The target was a HEAT repeat domain-containing protein from Okeania sp. KiyG1, or possibly one domain of it.

Target sequence: MCIRQTAVVELGICWQHDPETIAIIKKVAMSDRSFYVRQTALELFALLGKNDPCAVIMLKKLAESDDNFYVRRSAIQQLALGWHDEPEMFEFFCDRAYCDPFVREEEWEDNPRQTALEAIIEQYQGNTQIFQILSDRTENDLDEQVQKFALKILKGF

Starting binder, a helical miniprotein of 84 residues: SAYDELLAKALKSGDPRKQRIARHAMENYEDLDEILEEGFKLIRKIKDPKERKRLAKQLEDAYRKGDRPEIDKLFDLIREELAQ

A model of the two together, with the target as the first chain:
């Protein structure tokens, strides 16, 4: 049905141990015209390229710089799932929670700043900075949904 | 494009399965991004915000999976909700 996305997945799995194919999939994630193809490719890369020494750099770049919020959110999610133990990753998620440029247009959209807060809460339980981060986002985030999320978590403290 | 590079690699591979995947992708392209946007335009017209969110999430998930039967079913449900 969505042939372009399916082809990326099927060919990537067929060649999952081929470094040349993995390199092409990284390029697809960085440059395809369709944000869903970019999202599919980055998620496939996160699955297949866990030991790739450039994975953190690529995923951080997508999380910071992709012009589509679906792609930025997906990159944050993949970093949280597979790379939360990398050096300075907590600080990276904090930066994403403060600085992602998302502006809400529809109530159903998932704000990447909230995705970063979710990563912080789930992966770094016990970090003493979490209370201050949530307090800041409750008061200062321009997105009411992020404010409500942060407040809800603070009330469970 | 990097996507075209992937398909070209598959066509050169000598593997009939990979070649079939690449040829199918080249012949059967559909731009589902436009279909997703059309669905969101309809969803905006639904008055119940809980139903808007539910249907938008289901449509997004079906779109991500390339599940065209589910997309068609969701368009029927959206139109049914608008008729109320």
């Amino acid at each position: 049905m969505c042939i372009r996305q399916t082809a990326v997945v099927e060919l990537g799995i067929c060649w999952q141990h081929d470094p040349e194919t993995i390199a092409i999939i990284k390029k697809v994630a960085m440059s395809d015209r369709s944000f869903y193809v970019r999202q599919t490719a980055l998620e496939l890369f996160a699955l297949l390229g866990k030991n790739d020494p450039c994975a953190v750099i690529m995923l951080k770049k997508l999380a910071e710089s992709d012009d589509n919020f679906y792609v930025r959110r997906s990159a944050i999610q993949q970093l949280a799932l597979g790379w939360h133990d990398e050096p300075e990753m907590f600080e990276f998620f904090c930066d994403r929670a403060y600085c992602d440029p998302f502006v809400r247009e529809e109530e159903w959209e998932d704000n990447p700043r909230q995705t970063a807060l979710e990563a912080i809460i789930e992966q770094y339980q016990g970090n003493t900075q979490i209370f201050q981060i949530l307090s800041d986002r409750t008061e200062n985030d321009l997105d009411e949904q992020v404010q409500k999320f942060a407040l809800k978590i603070l009330k469970g403290f | 494009s990097a996507y075209d590079e992937l398909l070209a690699k598959a066509l050169k591979s000598g593997d009939p399965r990979k070649q079939r995947i690449a040829r199918h992708a080249m012949e059967n392209y559909e731009d589902l991004d436009e279909i997703l946007e059309e669905g969101f335009k309809l969803i905006r017209k639904i008055k119940d915000p809980k139903e808007r969110k539910r249907l938008a999430k289901q449509l997004e998930d079906a779109y991500r999976k390339g599940d065209r039967p589910e997309i068609d079913k969701l368009f029927d449900l959206i139109r049914e909700e608008l008729a109320q």

The site ran from a largely hydrophobic patch around the target's Leu11 and Trp15, past Tyr36 and Tyr70, to an acidic loop bearing Trp108. All structures and outcomes here came from computation, not experiment. Each variant was compared with the best design so far, called the parent.

## Variant 1

The binder received Lys9Trp and Lys57Arg. Lys9, in helix 1, had packed against the target's Trp15 and formed salt bridges with Asp18 and Glu20. Lys57, in helix 4, had bonded to the target's Asp110 and Trp108 backbone.

The pair was computed to be unfavorable. Trp9 hydrogen-bonded to Glu20 but lacked the salt bridges, while Arg57 kept Asp110 but lost the backbone bond. Either loss could have mattered.

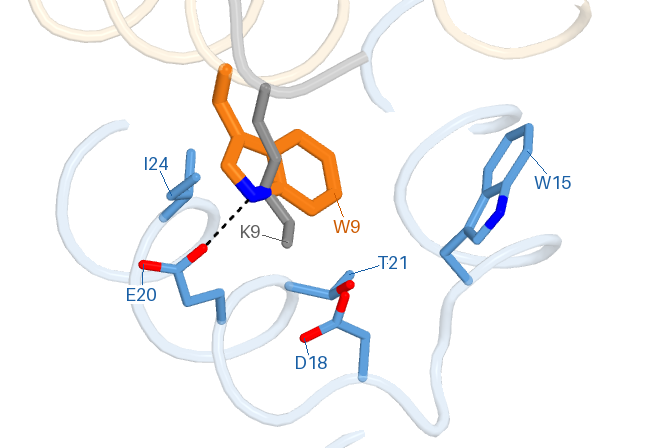
Lys9Trp beside target Trp15, Asp18 and Glu20, with the old side chain gray, the new one orange and target residues blue. Throughout, dashed lines are the polar contacts of just the one model drawn; the text follows the consensus of the predictions, so the two can differ.

## Variant 2

Lys9His put a shorter, mostly neutral side chain by the same target carboxylates. By the model, this variant was far less likely to bind. It had no reliable pose, so lost charge pairing was only a possible explanation.

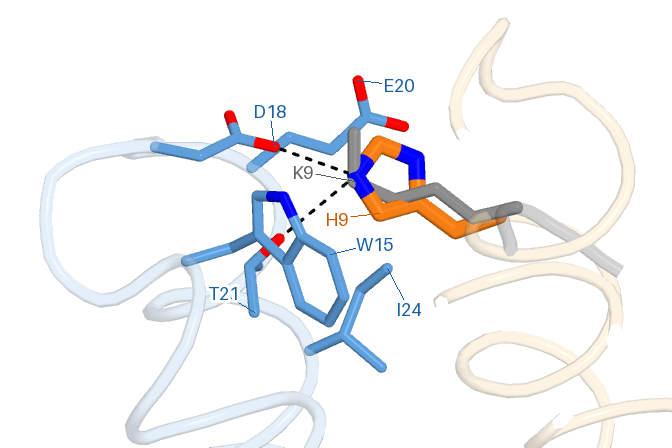
Lys9His with target Trp15, Asp18 and Glu20.

## Variant 3

Lys9Leu replaced that salt-bridging binder lysine with a purely hydrophobic residue. Predicted binding weakened. Leu9 still lay against the target's Trp15 and Glu20, suggesting that packing could not substitute for the positive charge.

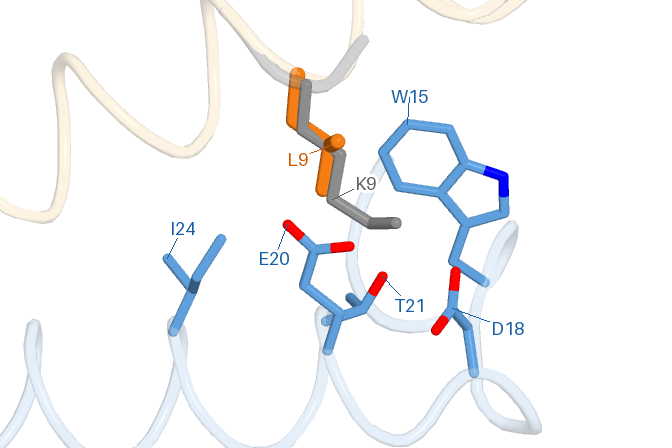
Lys9Leu near target Trp15, Asp18 and Glu20.

## Variant 4

Ala25Val and Glu60Phe came together. The binder's Ala25, in helix 2, had grazed target Ile3 and Ala7, while Glu60, in helix 4, had hydrogen-bonded to target Tyr70.

The variant was predicted to bind more weakly. Val25 reached the target's Cys2, and Phe60 nestled against Phe35, Tyr36 and Tyr70. The added packing perhaps failed to repay the lost hydrogen bond.

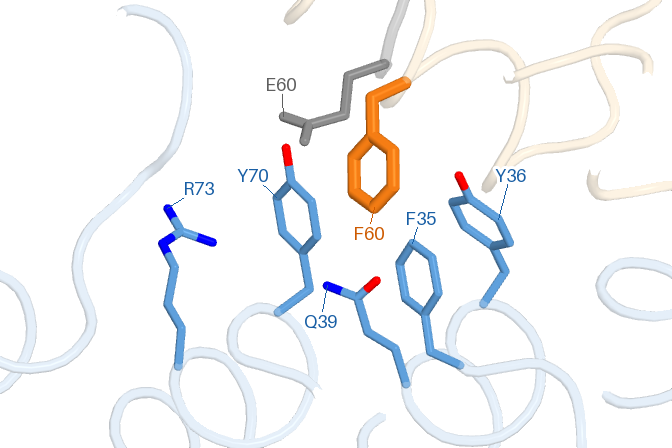
Glu60Phe among target Phe35, Tyr36 and Tyr70.

## Variant 5

Arg44Asp and Arg52Lys altered binder arginines in helices 3 and 4, which had formed salt bridges with the target's Glu106 and Glu107, respectively.

These changes were computed to be unfavorable. Neither new residue held a steady contact, the pose shifted, and the binder's Phe40 left target Trp108. Aspartate would be expected to repel this acidic loop, though its effect was not isolated.

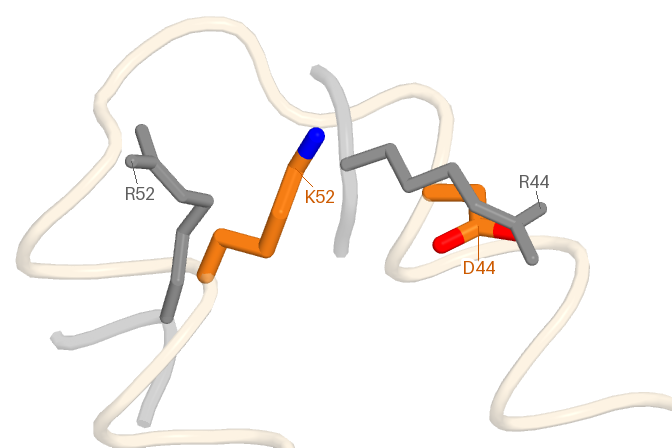
Arg44Asp and Arg52Lys, with the old binder laid onto the new pose and no target residue close enough to draw.

## Variant 6

Next came Leu6Val and Tyr63Arg. In binder helix 1, Leu6 had rested on the target's Val8, Leu11 and Ile24. Tyr63, in helix 4, had leaned on target Tyr36.

Binding became far less likely by the model, and no dependable pose emerged. Shortening the leucine or swapping the ring for a charge could each have disrupted hydrophobic packing.

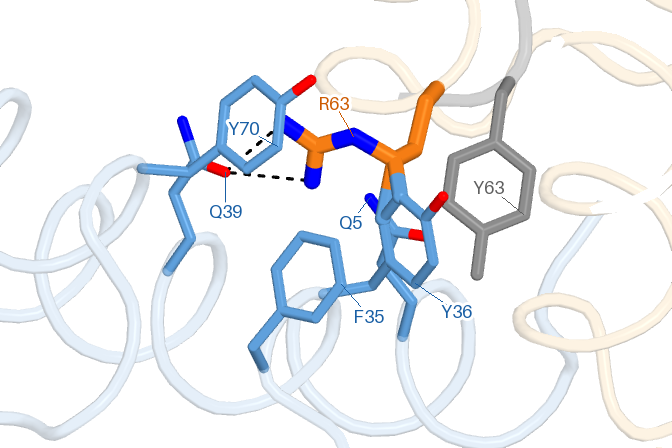
Tyr63Arg near target Gln5, Phe35 and Tyr36.

## Variant 7

Asn28Asp changed a binder loop residue that had brushed target Ile3. Arg64Phe, in helix 4, removed a positive charge close to the target's Arg73.

This variant was predicted to bind more tightly and became the parent. Phe64 packed against the target's Gln39, while Asp28 only skimmed Met1, Cys2 and Ile3. Relief of charge repulsion was a plausible reason, but neither change was tested alone.

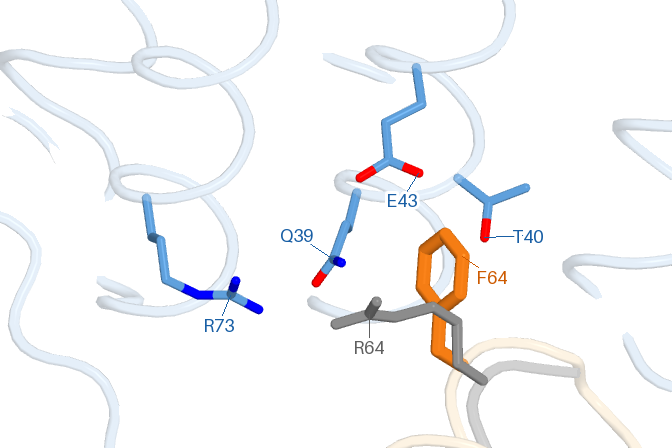
Arg64Phe beside target Gln39 and Arg73.

## Variant 8

Tyr63Phe removed the hydroxyl from a binder ring lying against target Phe35 and Tyr36. The change was computed to be favorable and was carried forward.

Phe63 kept the Tyr36 contact and a backbone hydrogen bond to target Gln5, and the binder's Asp33 gained a hydrogen bond to Tyr36. The hydroxyl seemed dispensable, although the contacts did not clearly explain the gain.

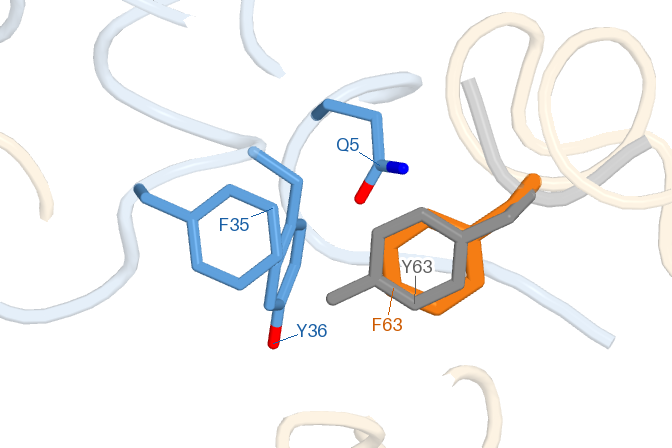
Tyr63Phe with target Gln5, Phe35 and Tyr36.

## Variant 9

Glu60Asp shortened the binder side chain that hydrogen-bonded to target Tyr70, keeping its charge. Predicted binding was much weaker.

Asp60 found a salt bridge with target Arg73 but lost the Tyr70 hydrogen bond, and the binder's Lys57 let go of the Trp108 backbone. Glutamate's reach apparently mattered more than charge alone.

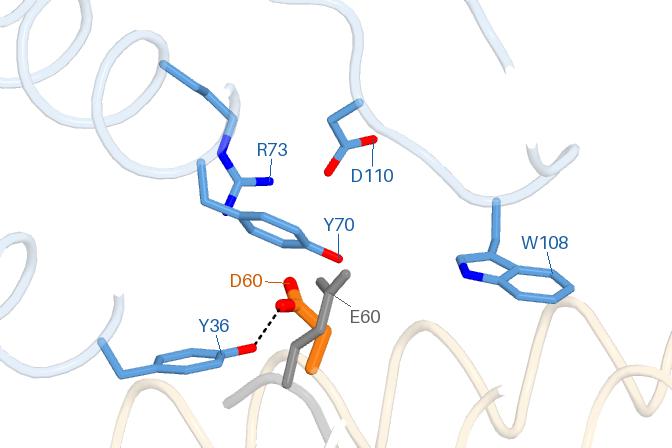
Glu60Asp near target Tyr70, Arg73 and Trp108.

## Variant 10

Leu32Ala was paired with Lys53Tyr. Leu32, in binder helix 3, had made only glancing contact with target Ile3 and Tyr36. Lys53, in helix 4, had lain against target Trp108.

By the model, the variant was more likely to bind, and it became the parent. Ala32 packed against the target's Met1 and Tyr36, and Tyr53 against Glu107 and Trp108. The smaller residue may have let helix 3 settle closer, or the ring may have covered the loop better.

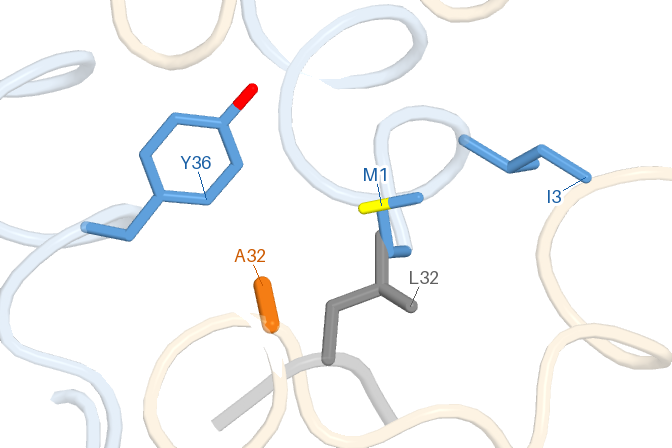
Leu32Ala among target Met1, Ile3 and Tyr36.

## Variant 11

Phe40Val shrank a residue in binder helix 3 that had packed against target Trp108. This was computed to be unfavorable. Val40 still touched the tryptophan, but probably covered less of its broad ring.

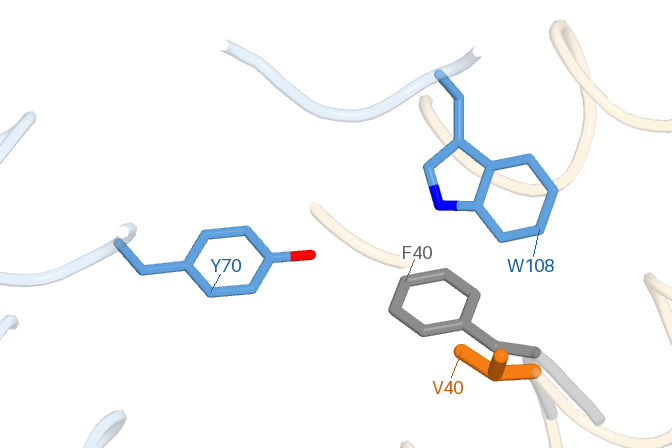
Phe40Val with target Tyr70 and Trp108.

## Variant 12

Glu30Asp and Glu60Asn shortened two binder glutamates. Glu30, in a loop, had hydrogen-bonded to the target's Met1 backbone, and Glu60 to Tyr70.

The variant was predicted to bind far more weakly. Asp30 made a backbone hydrogen bond with target Cys2, while Asn60 bonded to Tyr36 instead of Tyr70. Every replacement of Glu60 had now lost the Tyr70 bond, making it a likely cause, though Asp30 may have contributed.

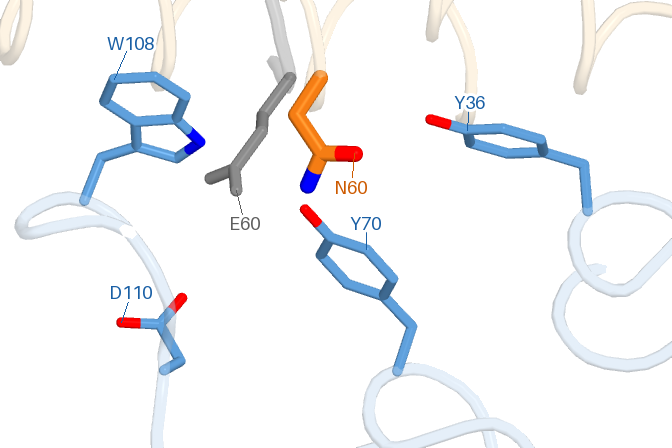
Glu60Asn near target Tyr36 and Tyr70.

## Variant 13

Asp67Leu changed a binder loop residue with no lasting target contact. The model made binding far less likely and gave no trustworthy pose. The contacts offered no explanation, but the aspartate may have supported the turn between helices 4 and 5.

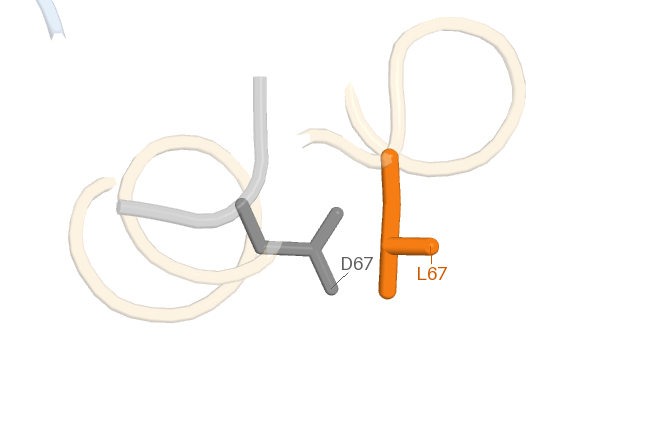
Asp67Leu, with the variant laid onto the earlier design's pose and no target residue near enough to show.

## Variant 14

Lys18Glu accompanied Arg44Lys. Lys18, in binder helix 2, had packed against the target's Leu11, Cys14 and Trp15, and Arg44 had paired with target Glu106.

Together they were computed to be unfavorable. Lys44 kept the salt bridge, while Glu18 hydrogen-bonded to Trp15 but lost Cys14. The binder's Glu5 also parted from target Ile24 and Lys27, hinting that helix 1 sat less well.

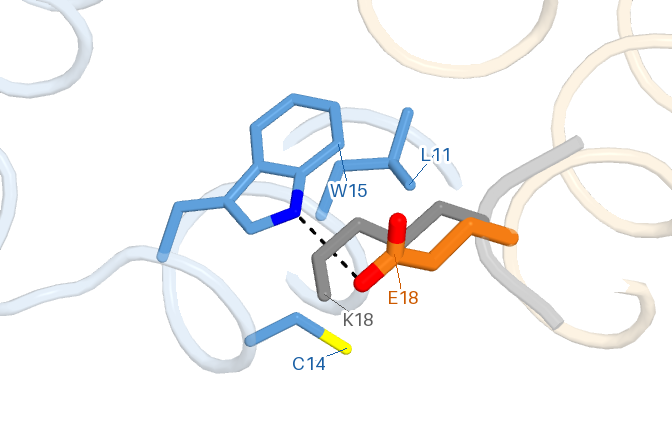
Lys18Glu beside target Leu11, Cys14 and Trp15.

## Variant 15

Tyr3Met replaced a residue in binder helix 1 that rested on target Arg4 and Val8. Lys65Ala trimmed one in helix 4 that just reached target Gln5.

Predicted binding was essentially unchanged, and the parent stayed. Met3 kept the same partners and Ala65 had no steady contact, suggesting that neither original side chain was essential.

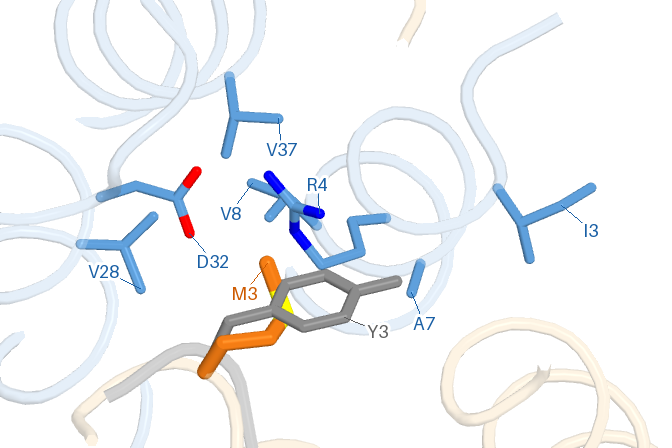
Tyr3Met near target Arg4 and Val8.

## Variant 16

Lys18Glu was combined with Arg52Ile. The binder's Lys18 had sat on the target's Trp15 patch, and Arg52 had formed a salt bridge with Glu107.

Much weaker binding was predicted. The binder adopted a different pose, with Glu18 off the target and Ile52 against target Ala7, Leu11 and Trp15. Altering contacts at both ends of the site may have undone the original arrangement.

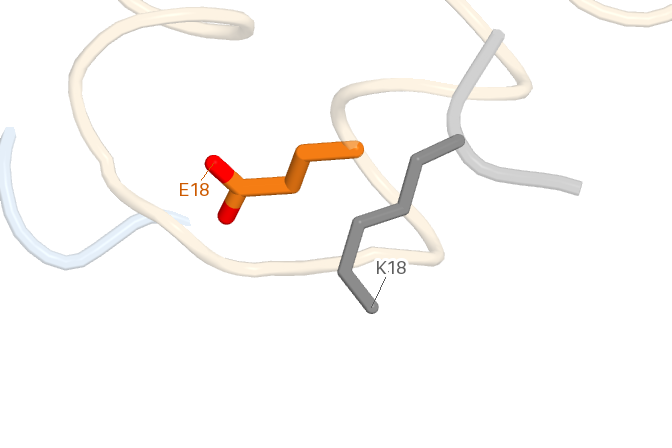
Lys18Glu, with the old binder laid onto the new pose and no target residue within drawing range.

## What the predictions favored

The best design was variant 10, carrying Asn28Asp, Leu32Ala, Lys53Tyr, Tyr63Phe and Arg64Phe. It had a confidently modelled interface and was predicted to bind far more tightly than the starting binder.

Final sequence: SAYDELLAKALKSGDPRKQRIARHAMEDYEDADEILEEGFKLIRKIKDPKERYRLAKQLEDAFFKGDRPEIDKLFDLIREELAQ

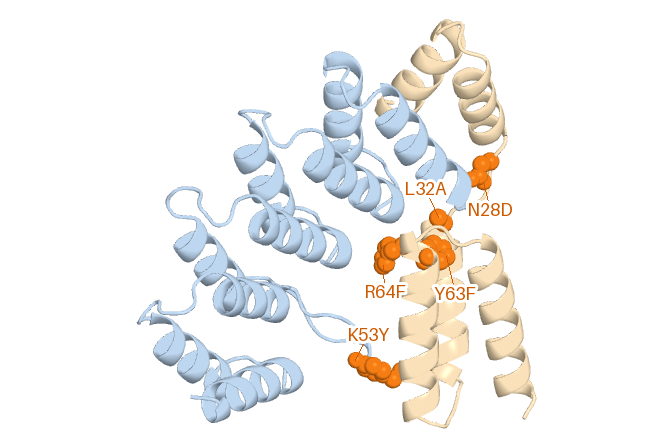
The final complex, with the target pale blue, the binder pale orange and side chains that differ from the start as orange spheres.

The predictions favored hydrophobic packing bordered by matched charges. At the target's Leu11 and Trp15 patch, the binder kept Leu6, Ile21 and Lys18, with Lys9 supplying a positive charge for target Asp18 and Glu20. In the middle, Phe63, Phe64 and a small Ala32 met target Tyr36, while the long Glu60 reached the Tyr70 hydroxyl. Target Trp108 suited the rings of Phe40 and Tyr53, with the binder's Arg44, Arg52 and Lys57 pairing with the surrounding acids.

The clearest things to avoid were neutralizing binder position 9, shortening Glu60, shrinking Phe40 and putting leucine at 67. Paired changes also argued, less directly, against an acid at binder position 18 or 44, losing Arg52, and placing a positive charge beside the target's Arg73.